Biochemist: How does a nanobody grip a site that mixes greasy side chains with charges and loop backbone? The target is a DUF3783 domain-containing protein from Lachnospiraceae.

Its sequence is: MGQTVLCFRLSKEKEQAVEIVCRKLGIRQRKVTGGEYNQKLGYLAGIAGFNKEPGASVKGALSGEMLVFSGIDSDGVDAFLAAYKQTGAAPIGLKAVLTPHNVFWSVEQLYQELMKEHVMFQKGF

The starting nanobody, numbered sequentially, is: QVQLVESGGGLVQPGRSLRLSCAASGYDFWLKNMAWYRQAPGKQRELVASINKFGDTRYADSVKGRFTISRDNGKNTVYLQMNSLKPEDTAVYYCNVRGSNYWGQGTQVTVSS

Structural biologist: It has to cover nonpolar surface without stranding polar groups. The site includes a hydrophobic patch around the target's F69, V77, L81 and V97, and a helix carrying E117, M120, F121 and Q122 that runs into a tail ending at F125. All the structures and binding outcomes here come from computation, not from measurement.

Biochemist: What does I51L do in the binder's CDR2?

Structural biologist: It ranks worse than the start and is dropped. Either side chain only grazes the target's F121, so the contacts don't explain the loss.

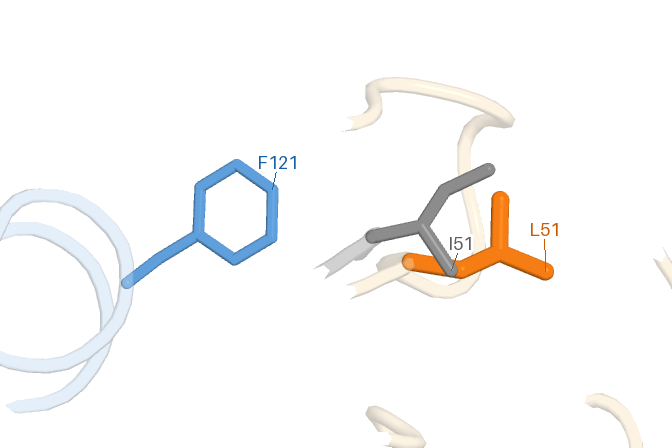
I51L beside the target's F121, with the old side chain gray, the new one orange and target residues blue. In every panel, a dashed line is a polar contact in that particular model; the text goes by what most predictions agree on, which may be fewer bonds.

Biochemist: And S50N, next door?

Structural biologist: That is predicted to strengthen binding, and becomes the current lead. Asparagine keeps serine's contact with the target's F121 and adds a hydrogen bond to its backbone. This probably outweighs the bond that the binder's R58 loses to the target's Q122 backbone.

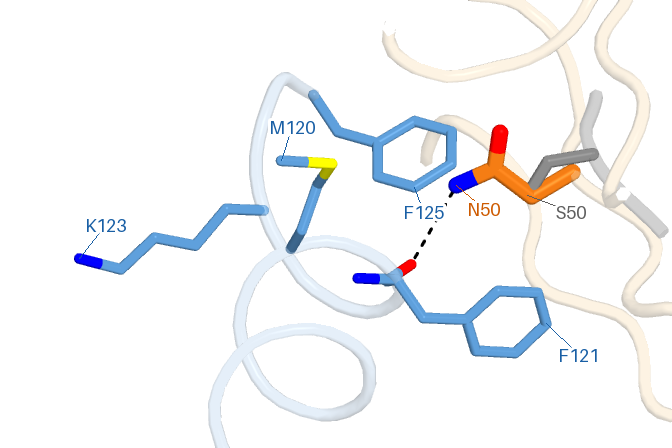
S50N with the target's M120, F121, K123 and F125.

Biochemist: What about G99Q in CDR3?

Structural biologist: It is predicted to be neutral, so glycine stays. Glutamine makes fuller contact with the target's M120, but the binder's R98 loses its hydrogen bond to the target's K123 backbone. The effects may cancel.

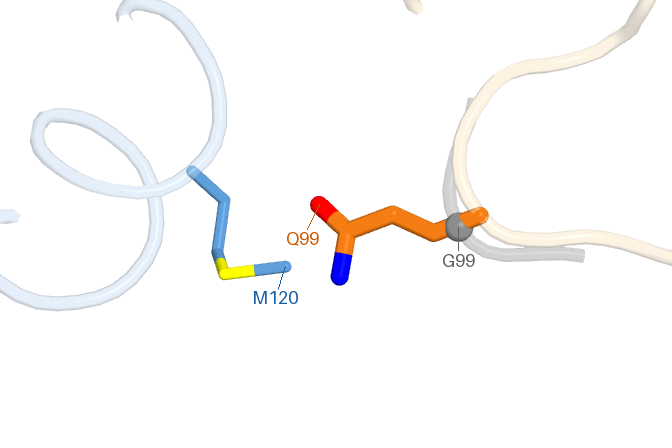
G99Q with the target's M120.

Biochemist: How does N33G/N50K/Y59F, spanning CDR1 and CDR2, compare?

Structural biologist: It ranks about level with the current lead and isn't kept. The new lysine hydrogen-bonds to the target backbone at M120, F121 and K123, while position 59 still just brushes F125. However, the binder's R98 loses its backbone bonds, and the target's E117 loses both its hydrogen bond to N33 and its salt bridge to K53.

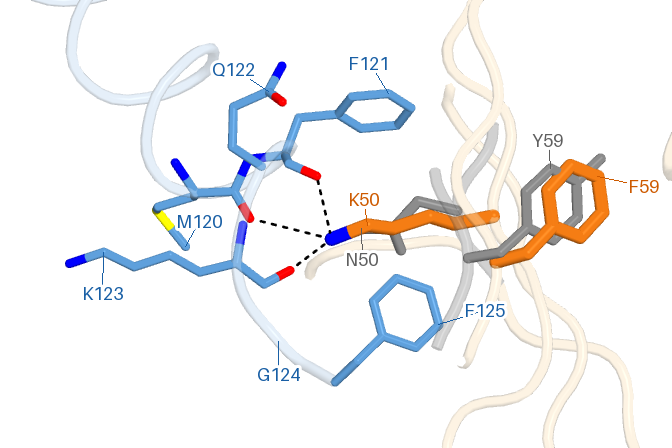
N50K and Y59F with the target's M120 through F125.

Biochemist: What happens with N52S in CDR2?

Structural biologist: This variant ranks better and becomes the current lead. Serine touches the target's F121 as asparagine does, while the binder's D56 loses contact with that residue. A smaller side chain may fit more comfortably, but the contacts give no clear reason.

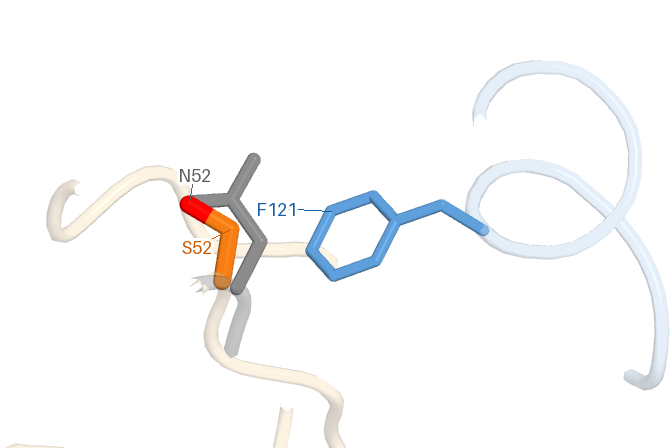
N52S with the target's F121.

Biochemist: And W30N in CDR1?

Structural biologist: It is predicted to weaken binding, so tryptophan stays. Its broad ring covers the target's D73, S74 and V97, whereas asparagine reaches only S74, and the binder's L31 also loses V97. A new hydrogen bond to S74 apparently cannot replace that coverage.

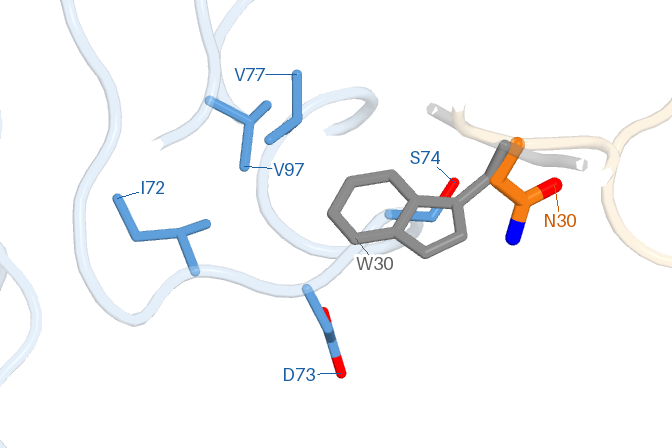
W30N with the target's D73, S74 and V97.

Biochemist: How does F54L in CDR2 fare?

Structural biologist: It ranks far worse and is discarded. Phenylalanine nestles among the target's F69, V77, L81, K95, A96 and V97, and leucine loses F69, V77 and V97. Being hydrophobic seems insufficient without the ring's size and shape.

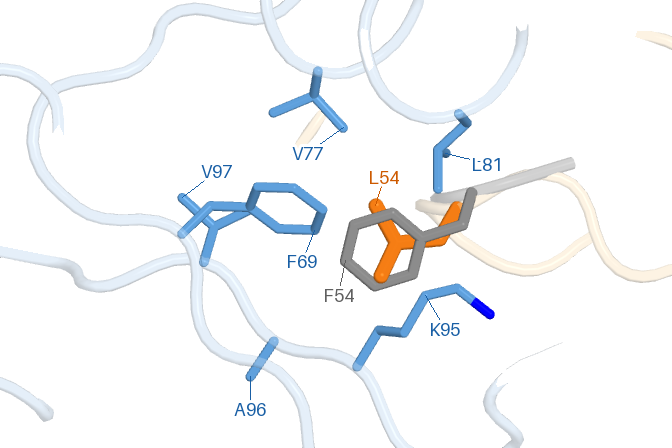
F54L among the target's F69, V77, L81, K95, A96 and V97.

Biochemist: What about N50D?

Structural biologist: That is predicted to be strongly deleterious, so asparagine remains. Aspartate touches the target's F121 and F125 but loses the hydrogen bond to the F121 backbone, which the binder's R58 now engages. A carboxylate cannot donate to a backbone carbonyl, and burying its charge is probably costly.

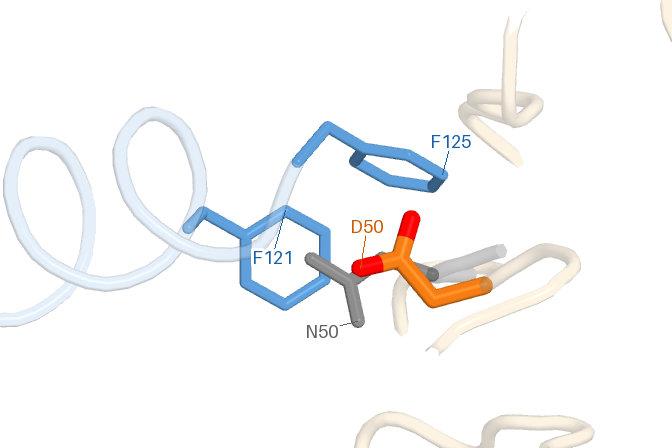
N50D with the target's F121 and F125.

Biochemist: And R58T, further along CDR2?

Structural biologist: It ranks worse and isn't adopted. Arginine lies along the target's F121, Q122 and F125 and hydrogen-bonds to Q122. Threonine retains the phenylalanines but loses Q122 altogether, suggesting it is too short.

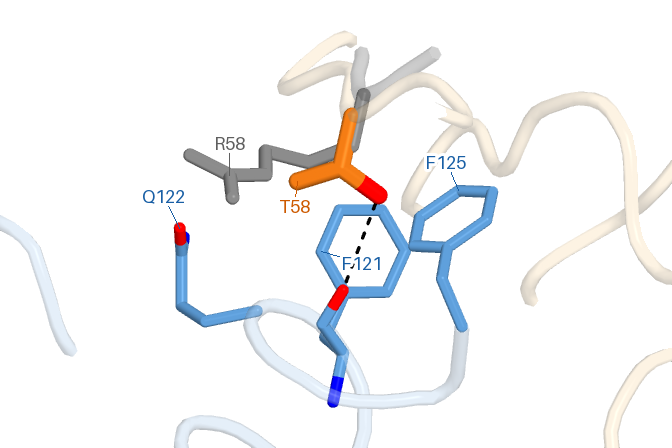
R58T with the target's F121, Q122 and F125.

Biochemist: What does F54E do?

Structural biologist: It is predicted to weaken binding greatly and is rejected. No reliable binding arrangement emerges, so its contacts are unknown. Presumably a charge is poorly suited to the largely nonpolar patch that phenylalanine fills.

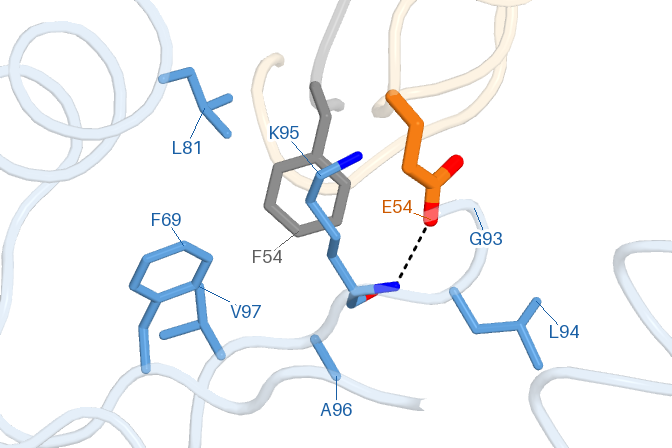
F54E with the target's F69, L81, K95 and V97.

Biochemist: Suppose CDR2 and CDR3 change together, in S52F/F54P/R98Y?

Structural biologist: That variant ranks far worse and is dropped, with its placement on the target uncertain. It removes the ring at 54 and the arginine that bonds to the target's M120 and K123 backbone, while adding bulk near F121. No single mutation can be blamed.

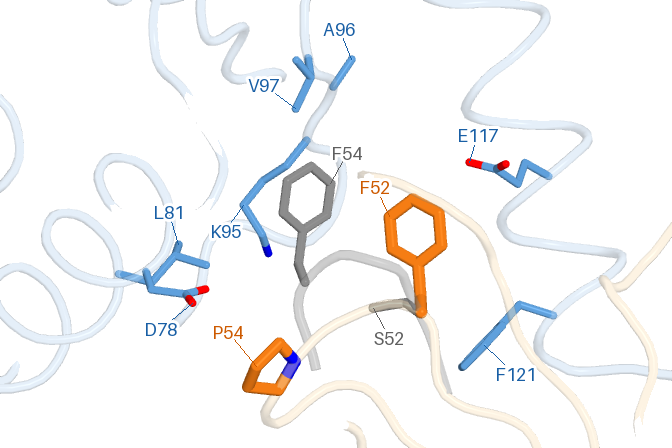
F54P and S52F, laid onto the current lead's pose, near the target's L81, K95, V97 and F121.

Biochemist: And S52P/F54Y/R98S at the same positions?

Structural biologist: It also ranks far below the current lead, which stays. Proline still meets the target's F121, but tyrosine loses F69, A96 and V97, and serine at 98 makes no lasting contact. Tyrosine's hydroxyl may suit the patch poorly, though this variant doesn't isolate it.

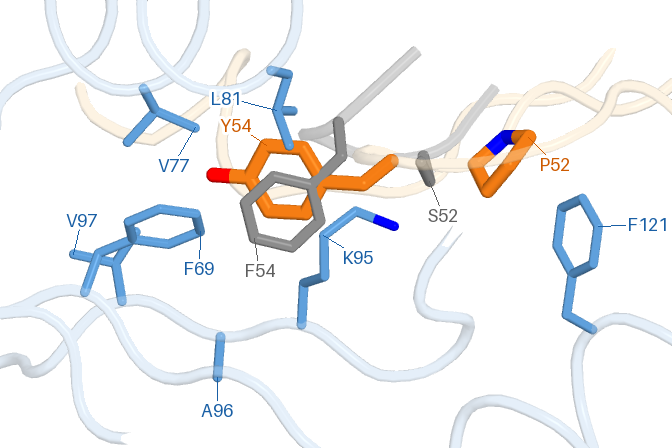
F54Y and S52P with the target's F69, V77, L81, V97 and F121.

Biochemist: What about N50D/F54I/D56V, all in CDR2?

Structural biologist: The set is predicted to be highly deleterious and isn't kept. The complex is too uncertain to read. It includes N50D, already unfavorable alone, replaces the ring at 54, and removes D56, which in the current lead forms a salt bridge with the target's K95.

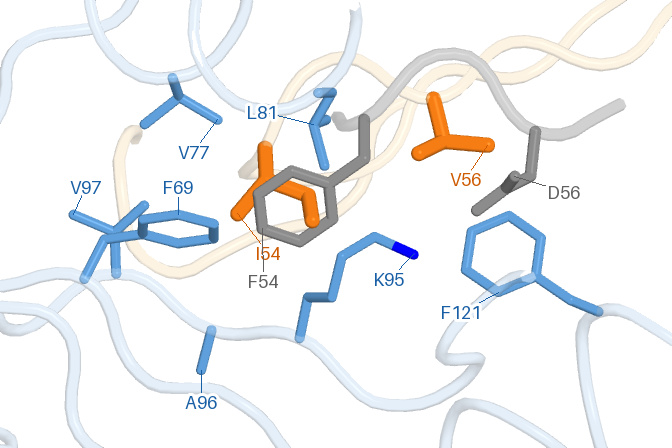
F54I and D56V with the target's F69, L81, K95 and F121.

Biochemist: And S52Y/D56G/G99N?

Structural biologist: It ranks much worse and is set aside. There is no dependable model of this complex, even with the binder's F54 intact. Crowding the target's F121 with tyrosine or losing the salt bridge to K95 could contribute, but the effects can't be separated.

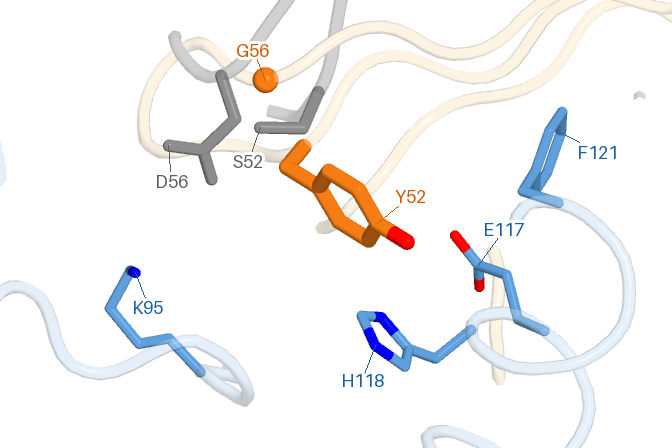
S52Y and D56G with the target's K95, E117, H118 and F121.

Biochemist: How does N50S/R98F/S100T fare?

Structural biologist: It is predicted to be neutral, leaving the current lead in place. Serine at 50 gives up the bond to the target's F121 backbone, and position 100 stays clear of the target. Phenylalanine at 98 trades arginine's backbone bonds for contact with M120 and F121, which may compensate.

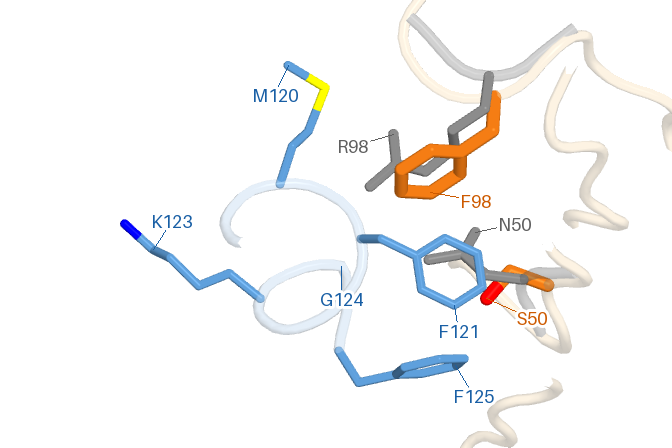
R98F and N50S with the target's M120, F121, K123 and F125.

Biochemist: What about R58I/Y59H/R98I?

Structural biologist: The combination is predicted to be beneficial, and all of it carries forward into the current lead. I58 gives up arginine's hydrogen bond but still covers the target's F121, Q122 and F125. I98 exchanges backbone bonds for contact with M120 and F121, H59 only skims F125, and the binder's N33 now rests against F121. Nonpolar surfaces meeting may explain the gain, though no mutation earns the credit alone.

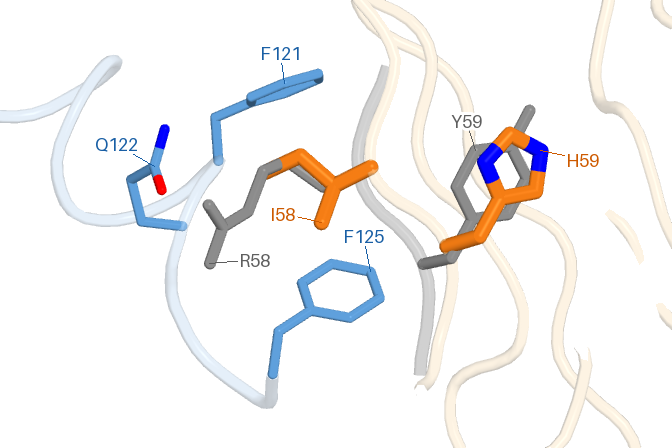
R58I and Y59H with the target's F121, Q122 and F125.

Biochemist: From there, what does I58F do?

Structural biologist: It is predicted to weaken binding sharply, so isoleucine stays. The ring only grazes the target's F121, Q122 and G124, and the binder's N50 and A60 lose F125. The binder's N33 switches from F121 to a hydrogen bond with E117. The rigid ring probably displaces the target's tail.

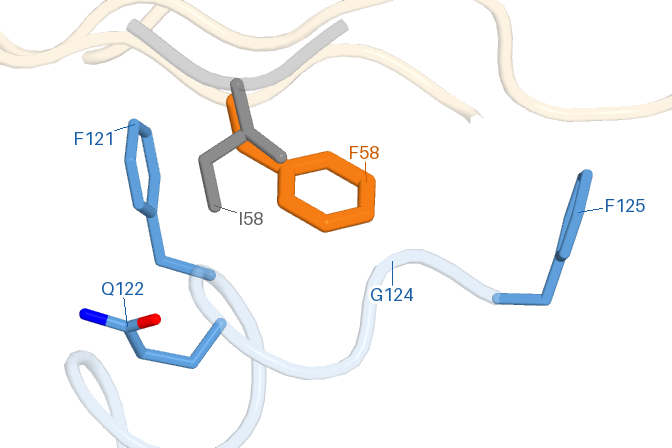
I58F with the target's F121, Q122, G124 and F125.

Biochemist: And I58L?

Structural biologist: It ranks about the same and isn't adopted. Leucine covers the target's F121, Q122 and F125 as isoleucine does, although the binder's A60 loses F125. Either aliphatic shape seems to fit.

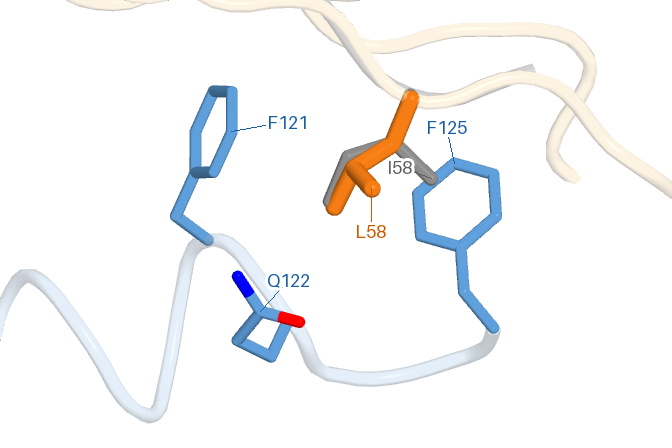
I58L with the target's F121, Q122 and F125.

Biochemist: What about N33K in CDR1?

Structural biologist: It ranks far worse and is dropped, with no trustworthy placement on the target. Although the target's E117 is nearby, asparagine here lies against F121, where a long, charged side chain may not fit.

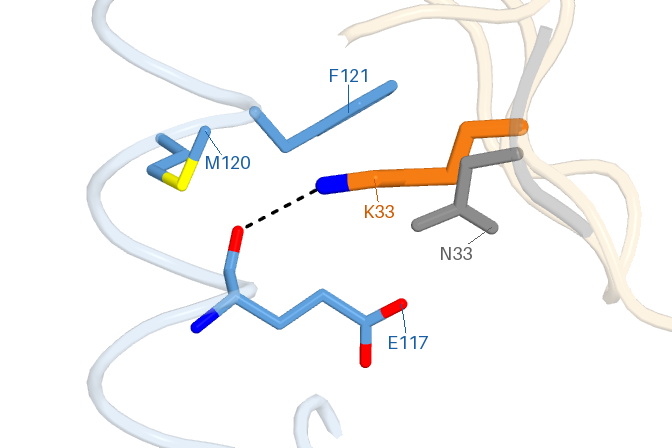
N33K with the target's E117, M120 and F121.

Biochemist: Which design comes out best overall?

Structural biologist: The one carrying S50N/N52S/R58I/Y59H/R98I. It ranks far better than the start, and its interface is predicted with confidence.

Its sequence is: QVQLVESGGGLVQPGRSLRLSCAASGYDFWLKNMAWYRQAPGKQRELVANISKFGDTIHADSVKGRFTISRDNGKNTVYLQMNSLKPEDTAVYYCNVIGSNYWGQGTQVTVSS

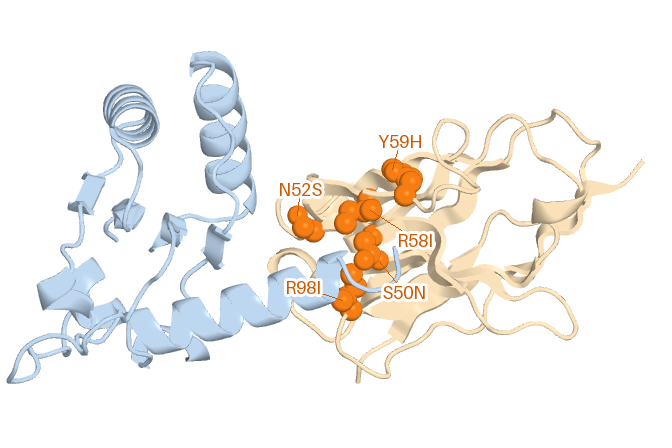
The whole final complex, with the target pale blue, the binder pale orange and side chains that differ from the start as orange spheres.

Biochemist: So what does this target want from a binder?

Structural biologist: The predictions favor phenylalanine at binder position 54, filling the hydrophobic patch, with W30 covering the target's D73, S74 and V97. Around the target's F121, they favor a hydrogen-bond donor at 50, a small serine at 52 and isoleucine or leucine at 58. Nonpolar side chains at 98 appear compatible with M120 and F121, though they are seen only in combinations.

The best design also keeps salt bridges from its K53 to the target's E117 and from its D56 to K95, while framework residues L47 and A60 meet the target's tail. Their individual contributions are untested.

The predictions argue against replacing the rings at 30 and 54, and against negative charge at 50 or 54, lysine at 33, leucine at 51, and threonine or phenylalanine at 58.